Mutations in a minibinder against ribosomal protein uS5

The target is uS5, a protein of the small ribosomal subunit, from Vesicomyosocius okutanii subsp. Calyptogena okutanii. The binder has 63 residues and meets it with two helices and the loop between them.

Target sequence: MAGYKENNNIDNNYIEKLVNIRRVVKVVKGGRIFGFSALVVVGDGNGKVGYGTGKAREVPVAIQKAMDKARKAMKNVPLVNGTLHYSIISNVGAAKVYMQPASEGTGVIAGGPMRSVLEAVGVHNILAKCNGTRNPISVVRATVEGLTSMLSPQLVATKRGMTVDQITGEE

Starting binder: DFLYDGPFSKEERRIILGRLIELAMFINYKMENGIPISEETEELHVEILEMIQYFLKQEKKDQ

Predicted complex (target, then binder):
């Protein structure tokens, strides 16, 4: 019986980026267990992105667990024409993320972990910088938090019970 | 792709994958601990991670 209906949405059209692999030690009664942790970013290239970590005794299993978690954590990011609506500053822990919209042709100017998030979500043109830490999970967390908290005219209108024209002053 | 027709045996792919994972973890150790890395090393890290994903994807197809 095919109880796991895929409906074309499980392994299709997702952008999956491995961001980090690290060795981990789990302390249990009787000693230590050694394994791996993987950080993965998943997006649909069209405004949805999530990230997750997975731990296992083998790297491929850790990565698969991270992918599963990332897919379950995907959130919407309101993009416009492959870029942001406005500049964002996001401070999460030691990570200080600055992201600025850019015109077509600029490309994604960002460090590795930020670039993985931006490419997965479908940003094509952006200037981005992270200061304060280079720790990949901190950088990814700050980047995603900044993107998902971005407001669009449509989102503002919905939250206030107004039309988009009322928000932009068009009437 | 230079990997067309599977020029590497299963054992060779496993060795190469292990080396890539070790290097990725070494670069990540530097990043986590605030040890400076060049822009070139950061780009290498991304490329290594992409190669790891590529090799793992090929193993799944062989299953």
């Amino acid at each position: 019986m095919a109880g796991y209906k895929e409906n074309n949405n499980i392994d299709n059209n997702y952008i999956e980026k491995l961001v980090n692999i690290r060795r981990v030690v789990k302390v249990v009664k009787g000693g230590r267990i050694f394994g791996f942790s993987a950080l993965v970013v998943v997006g649909d290239g069209n405004g949805k992105v999530g990230y997750g970590t997975g731990k296992a005794r083998e790297v491929p299993v850790a990565i698969q667990k991270a992918m599963d978690k990332a897919r379950k954590a995907m959130k919407n990011v309101p993009l416009v024409n492959g870029t942001l609506h406005y500049s964002i500053i996001s401070n999460v822990g030691a990570a200080k993320v600055y992201m600025q919209p850019a015109s077509e042709g600029t490309g994604v100017i960002a460090g590795g972990p930020m670039r993985s998030v931006l490419e997965a979500v479908g940003v094509h043109n952006i200037l981005a910088k992270c200061n304060g830490t280079r720790n990949p999970i901190s950088v990814v967390r700050a980047t995603v938090e900044g993107l998902t908290s971005m407001l669009s005219p449509q989102l503002v209108a919905t939250k206030r019970g107004m039309t988009v024209d009322q928000i932009t002053g068009e009437e | 792709d230079f990997l067309y027709d599977g020029p590497f045996s299963k054992e060779e792919r496993r060795i190469i994958l292990g080396r890539l994972i070790e290097l990725a973890m070494f670069i990540n150790y530097k990043m986590e601990n605030g040890i400076p890395i060049s822009e070139e090393t950061e780009e290498l890290h991304v490329e290594i991670l992409e190669m790891i994903q590529y090799f793992l994807k090929q193993e799944k197809k062989d299953q």

The site includes a target strand running from Glu16 to Arg23, with Phe36 nearby, and a helical surface bearing Val59, Pro60, Ile63 and Met67. It extends to the segment from Gly111 to Ser116 and to Arg134, Asn135 and Pro136. All structures and binding changes described here are computed predictions, not experimental observations.

At the start, the binder's first helix lays Ile21 and Met25 against the target's Ile21 and its neighbours. Binder Asn28 hydrogen-bonds to target Asn20, and binder Glu32 forms a salt bridge with target Arg22. On the second helix, Leu49, Ile52 and Gln53 gather around the target's Leu18. Each mutant is made from the running best and compared with it, and mutations always refer to the binder.

The first mutant carries E32K and V46I, and predicted binding is reduced. Glu32 had paired with the target's Arg22, while Val46 only grazed its Gly112. The mutant has no reliable pose, so its new contacts are unknown. Putting a positive lysine beside an arginine is a plausible cause, although the two mutations are not separated.

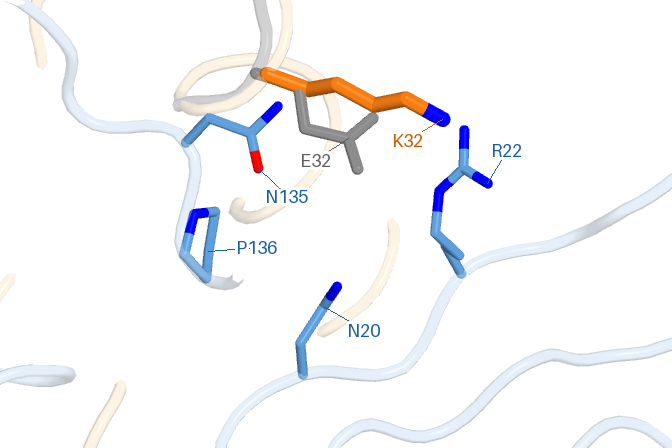
E32K overlaid on the earlier pose near target Asn20, Arg22, Asn135 and Pro136, with the old side chain gray, the new one orange and target residues blue. The close-ups each come from a single predicted structure, whose polar contacts are dashed; only those that persist from model to model count as bonds in the text.

With E42L, I52Y and Q53E, the modelled interface deteriorates. Glu42 had been marginal, but Ile52 rested on the target's Leu18 and Ile21, and Gln53 hydrogen-bonded to the backbone of its Glu16 and Leu18. The model cannot place this mutant with confidence. Tyrosine may be too bulky at 52, or a negative charge unwelcome at 53, so close to Leu18.

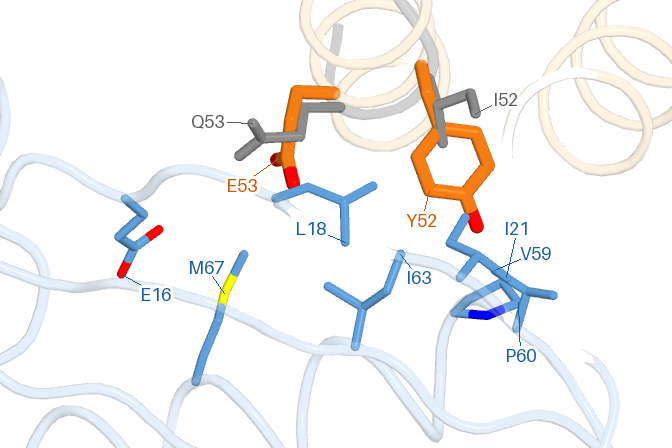
Q53E and I52Y overlaid on the earlier pose, with target Glu16, Leu18, Ile21, Val59, Pro60, Ile63 and Met67.

M25Q alone is predicted to impair binding. Met25 had nestled among the target's Ile21, Arg22, Arg23 and Phe36, and no dependable pose emerges with glutamine. A neutral amide presumably gives up methionine's greasy contact without offering enough in return.

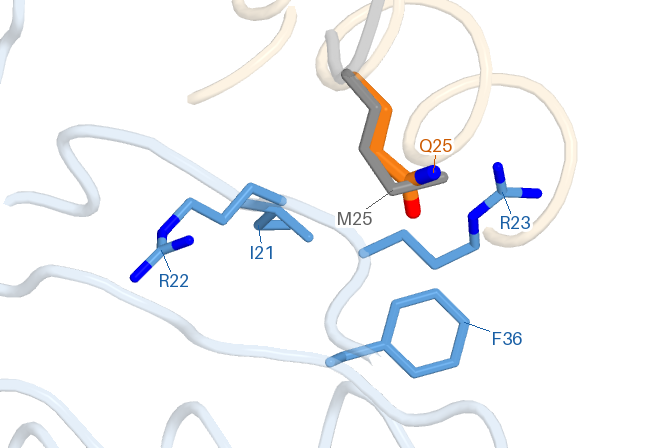
M25Q beside target Ile21, Arg22, Arg23 and Phe36.

The mutant with I37L and E42D is predicted to bind worse. Ile37, in the binder's loop, had hydrogen-bonded through its backbone to target Arg134, and Glu42 lay at the edge of target Gly112. The new pose is uncertain, and the old contacts do not explain why such conservative changes should matter.

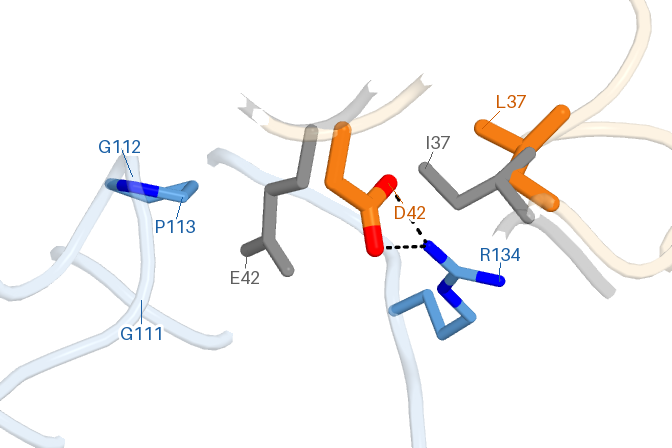
E42D and I37L with target Gly111, Gly112, Pro113 and Arg134.

Combining N28F, E43D and I52Q weakens the modelled interaction and again leaves the pose unresolved. Glu43 had no lasting contact, which makes the other two mutations the likelier causes. Phenylalanine cannot keep Asn28's hydrogen bond to target Asn20 and may crowd that spot, while glutamine puts a polar group where Ile52 met the target's Leu18 and Ile21.

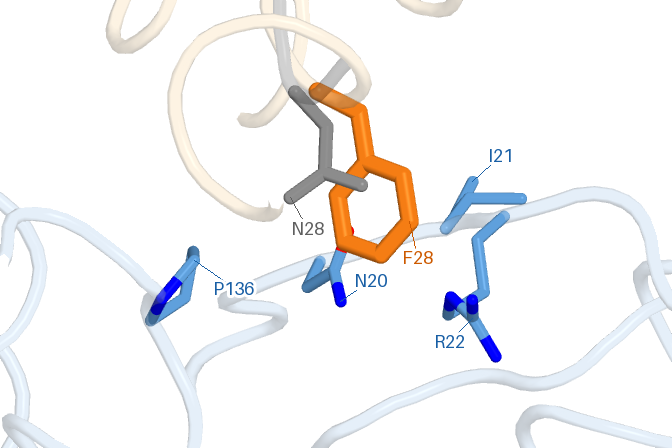
N28F overlaid on the earlier pose, with target Asn20, Ile21, Arg22 and Pro136.

Q53L is predicted to improve binding. Gln53's hydrogen bonds to the backbone of target Glu16 and Leu18 disappear, and the leucine instead lies against the target's Leu18 and Met67. This suggests that covering the hydrophobic patch is worth more than those polar bonds, which also compete with water. The mutant becomes the running best.

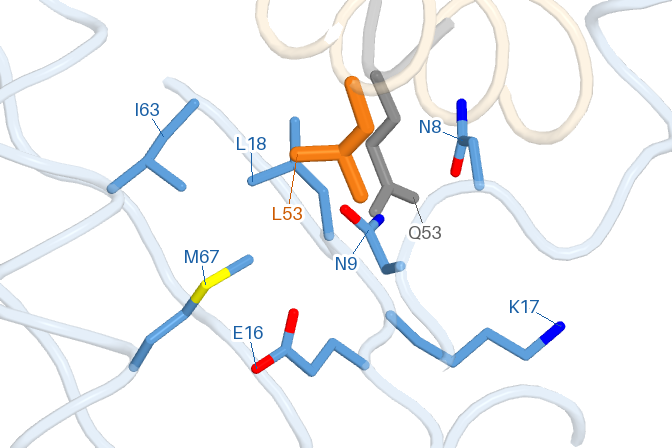
Q53L among target Asn8, Asn9, Glu16, Lys17, Leu18, Ile63 and Met67.

Adding E42Q and K57F reduces predicted binding. In the running best, Glu42 now forms a salt bridge with target Arg134, and Lys57 hydrogen-bonds to the backbone of target Asn8. Neither replacement keeps a steady contact with the target. Each removes a charge from a polar part of the interface, and either could account for the loss.

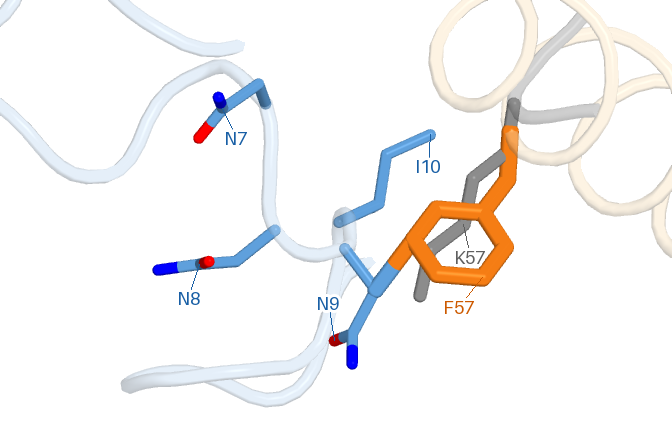
K57F near target Asn7, Asn8, Asn9 and Ile10.

With M25R, L53D and K57E together, the modelled interface deteriorates sharply. No trustworthy pose remains, but each mutation is chemically suspect. Arg25 would bring a positive charge up to the target's Arg22 and Arg23, Asp53 would set a carboxylate on its Leu18 and Met67, and Glu57 would reverse the charge that had reached its Asn8 backbone.

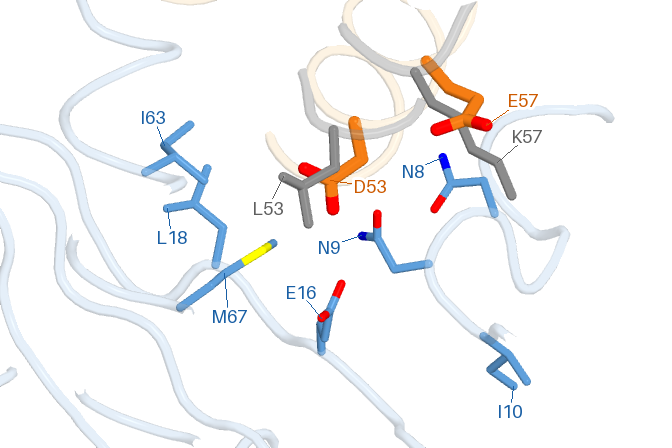
L53D and K57E overlaid on the earlier pose, with target Asn8, Asn9, Ile10, Glu16, Leu18, Ile63 and Met67.

The mutant carrying N28G and K57R is predicted to bind far better. Arg57 exchanges the lysine's contact with target Asn8 for a salt bridge with Glu16. Gly28 gives up the hydrogen bond to target Asn20 and only brushes it, but binder Glu32 now bonds to that residue. Binder Met31 also gains a backbone-to-backbone hydrogen bond with target Asn135 and contact with Pro136. Removing the side chain at 28 may let the first helix settle more snugly, though its share cannot be separated from that of the new salt bridge. Both mutations pass into the running best.

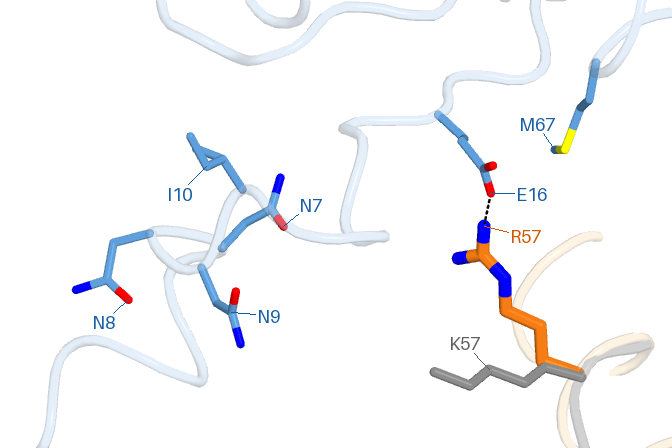
K57R with target Asn7, Asn8, Asn9, Ile10, Glu16 and Met67.

M25D leaves predicted binding essentially unchanged. The methionine's contacts with target Ile21 and Phe36 are lost, but aspartate forms a salt bridge with Arg22 and hydrogen bonds involving Arg22 and the backbone of Arg23. Around it, the binder's Ile21 reaches target Phe36, Tyr29 meets Arg22 and Ile37 meets Arg134, while Ile52 leaves the target's Ile21. Charge pairing seems to repay the lost packing, which neutral glutamine could not offer in the starting design. The running best keeps Met25.

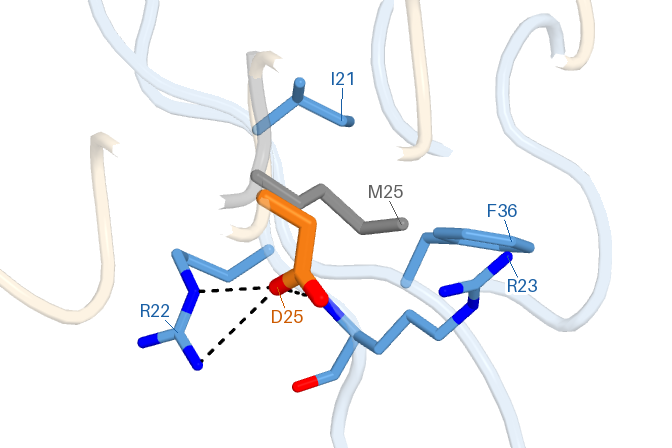
M25D beside target Ile21, Arg22, Arg23 and Phe36.

E42R with E50M makes the modelled interaction much weaker. Glu42 had sat on target Gly111 and Gly112, hydrogen-bonded to the Gly112 backbone and paired with Arg134. Arg42 instead puts a like charge next to that arginine. Met50 loses the glutamate's salt bridge with target Lys17 and finds no substitute. The backbone bonds from binder Met31 and Ile37 vanish too, as does Val46's contact with target Gly112, so repulsion may be loosening this whole end of the interface.

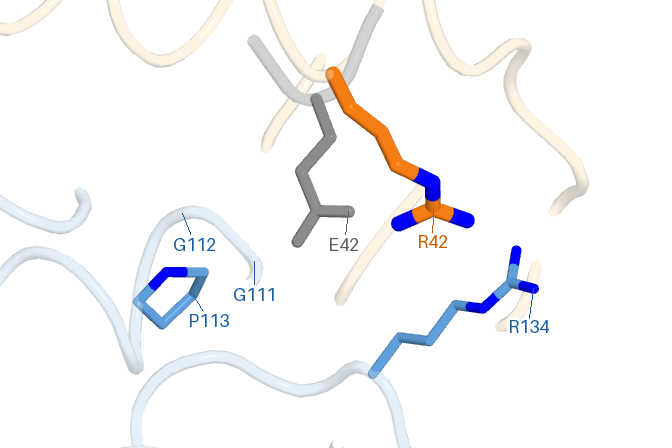
E42R near target Gly111, Gly112, Pro113 and Arg134.

For M25D, I37V and E42D together, predicted binding is about the same. Asp25 again engages the target's Arg22 and Arg23, and Val37 keeps the bond to Arg134, as befits a backbone interaction. The shorter Asp42 holds on to the backbone of target Gly112 but no longer pairs with Arg134. Binder Glu50's bridge to Lys17 also drops out. Neither salt bridge appears indispensable in this combination, and the running best stays.

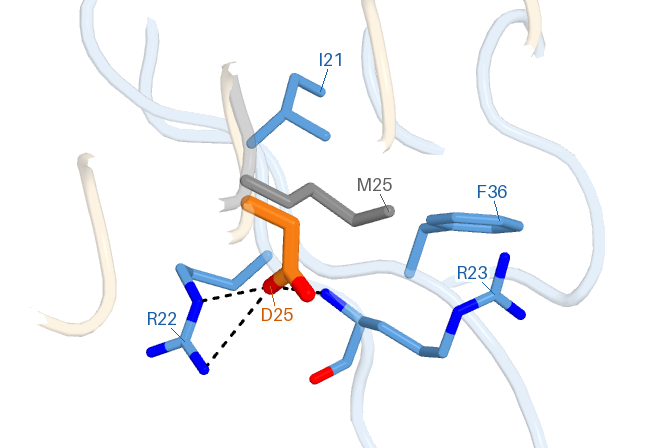
M25D in the triple mutant, with target Ile21, Arg22, Arg23 and Phe36.

L56T and K61A make no appreciable difference to the modelled interaction. Threonine still rests on target Pro60 as leucine did, and position 61 has no steady contact either way. The bridge from binder Glu50 to target Lys17 is again absent without evident cost. A smaller side chain seems sufficient at 56, but neither mutation is kept.

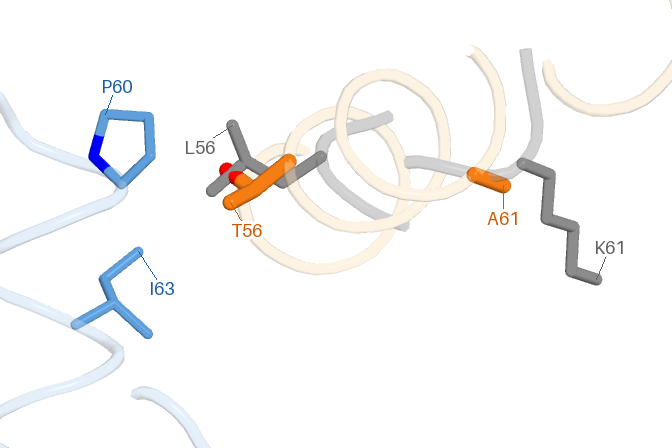
L56T and K61A, with target Pro60 and Ile63.

With A24G, predicted binding is effectively unchanged. Ala24 only skimmed the target's Asn20 and Ile21, and glycine makes no persistent contact. The methyl group apparently contributes little, and the running best remains as it is.

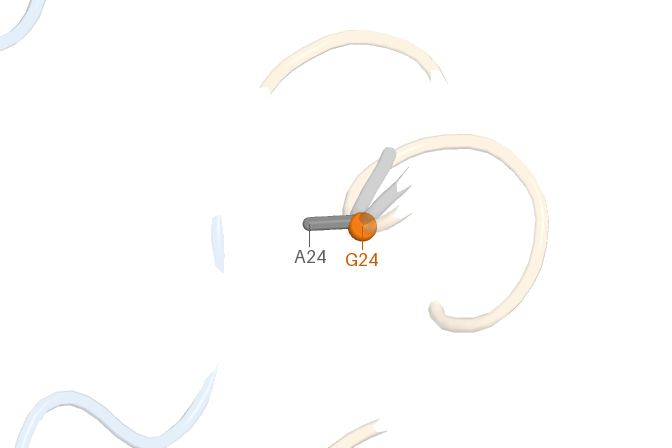
A24G, with no target residue close enough to be drawn.

The mutant with M31Q and L56G is predicted to bind far worse, and it cannot be placed reliably. Met31 had lain against the target's Pro113 and Pro136 while bonding to the Asn135 backbone, and Leu56 had covered Pro60. Glutamine is probably a poor match for two proline rings. Glycine, unlike threonine, leaves no side chain for Pro60 and may also destabilize the helix. Either mutation could be responsible.

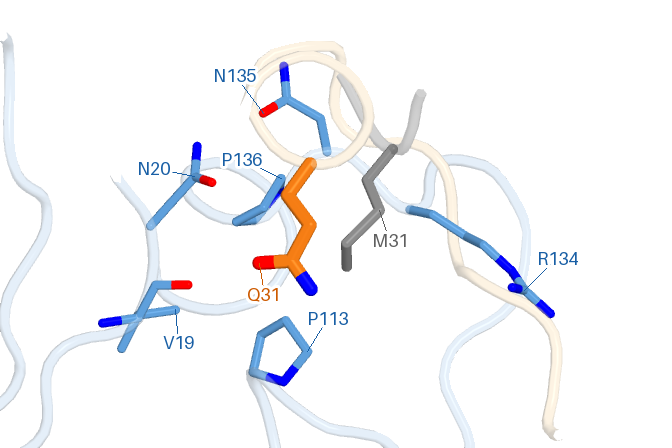
M31Q overlaid on the earlier pose, with target Val19, Asn20, Pro113, Arg134, Asn135 and Pro136.

When A24G, M25D and V46F are combined, the modelled interface improves. Val46 had touched only target Gly112, whereas phenylalanine spreads across Gly112, Arg115 and Ser116. Gly24 stays marginal, and Asp25 repeats its interactions with target Arg22 and Arg23, with the same shifts in nearby packing. Binder Ile37 trades its backbone bond for packing on Arg134, and Glu42 packs less against Gly112. Since A24G and M25D were each neutral alone, the broad aromatic contact is the likeliest source of the gain, although V46F is never tested by itself. All three mutations are kept.

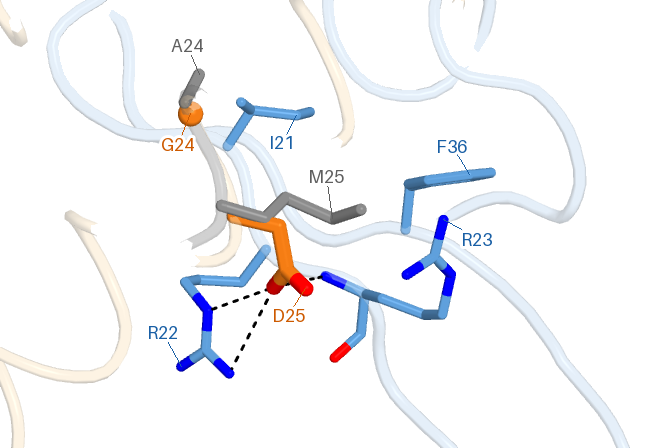
M25D and A24G with target Ile21, Arg22, Arg23 and Phe36.

This mutant is the best design overall. It differs from the start by A24G, M25D, N28G, V46F, Q53L and K57R, has a confidently modelled interface, and is predicted to bind far better than the starting binder.

Final binder: DFLYDGPFSKEERRIILGRLIELGDFIGYKMENGIPISEETEELHFEILEMILYFLRQEKKDQ

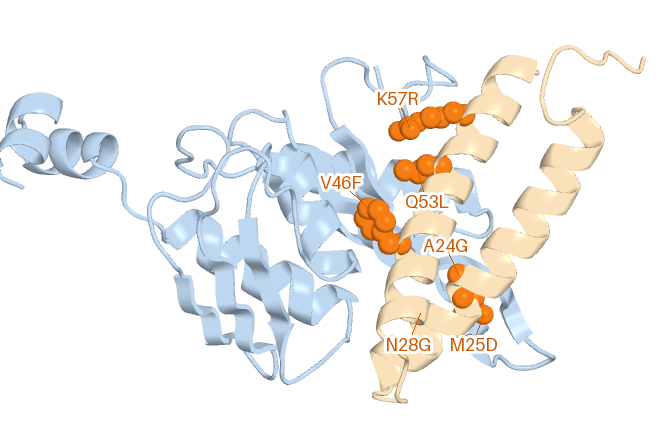
The whole final complex, with the target pale blue, the binder pale orange and the side chains that differ from the start as orange spheres.

Against this target, the predictions favor a hydrophobic centre bordered by complementary charges. Binder Leu49, Ile52 and Leu53 cover the target's Leu18, and leucine's advantage over glutamine at 53 is the one gain traced to a single mutation. Binder Ile21 meets target Phe36 and Val59, Met31 lies against Pro113 and Pro136, and an aromatic ring at 46 suits the surface from Gly112 to Ser116. Position 56 appears to need some side chain on Pro60, for which threonine is enough. Glycine at 28 and arginine at 57, facing target Glu16, are favored as a pair.

Near the target's arginines, the predictions favor acidic binder residues, with Glu32 facing Arg22 and Glu42 facing Arg134. Position 25 accepts either methionine for packing or aspartate for charge pairing, while Glu50's bridge to target Lys17 looks optional. Glutamine at 25 is best avoided. On the less direct evidence of combined mutants, so are positive charges at 25, 32 and 42, acids at 53 and 57, a bulky ring at 28, polar replacements at 31 and 52, and glycine at 56.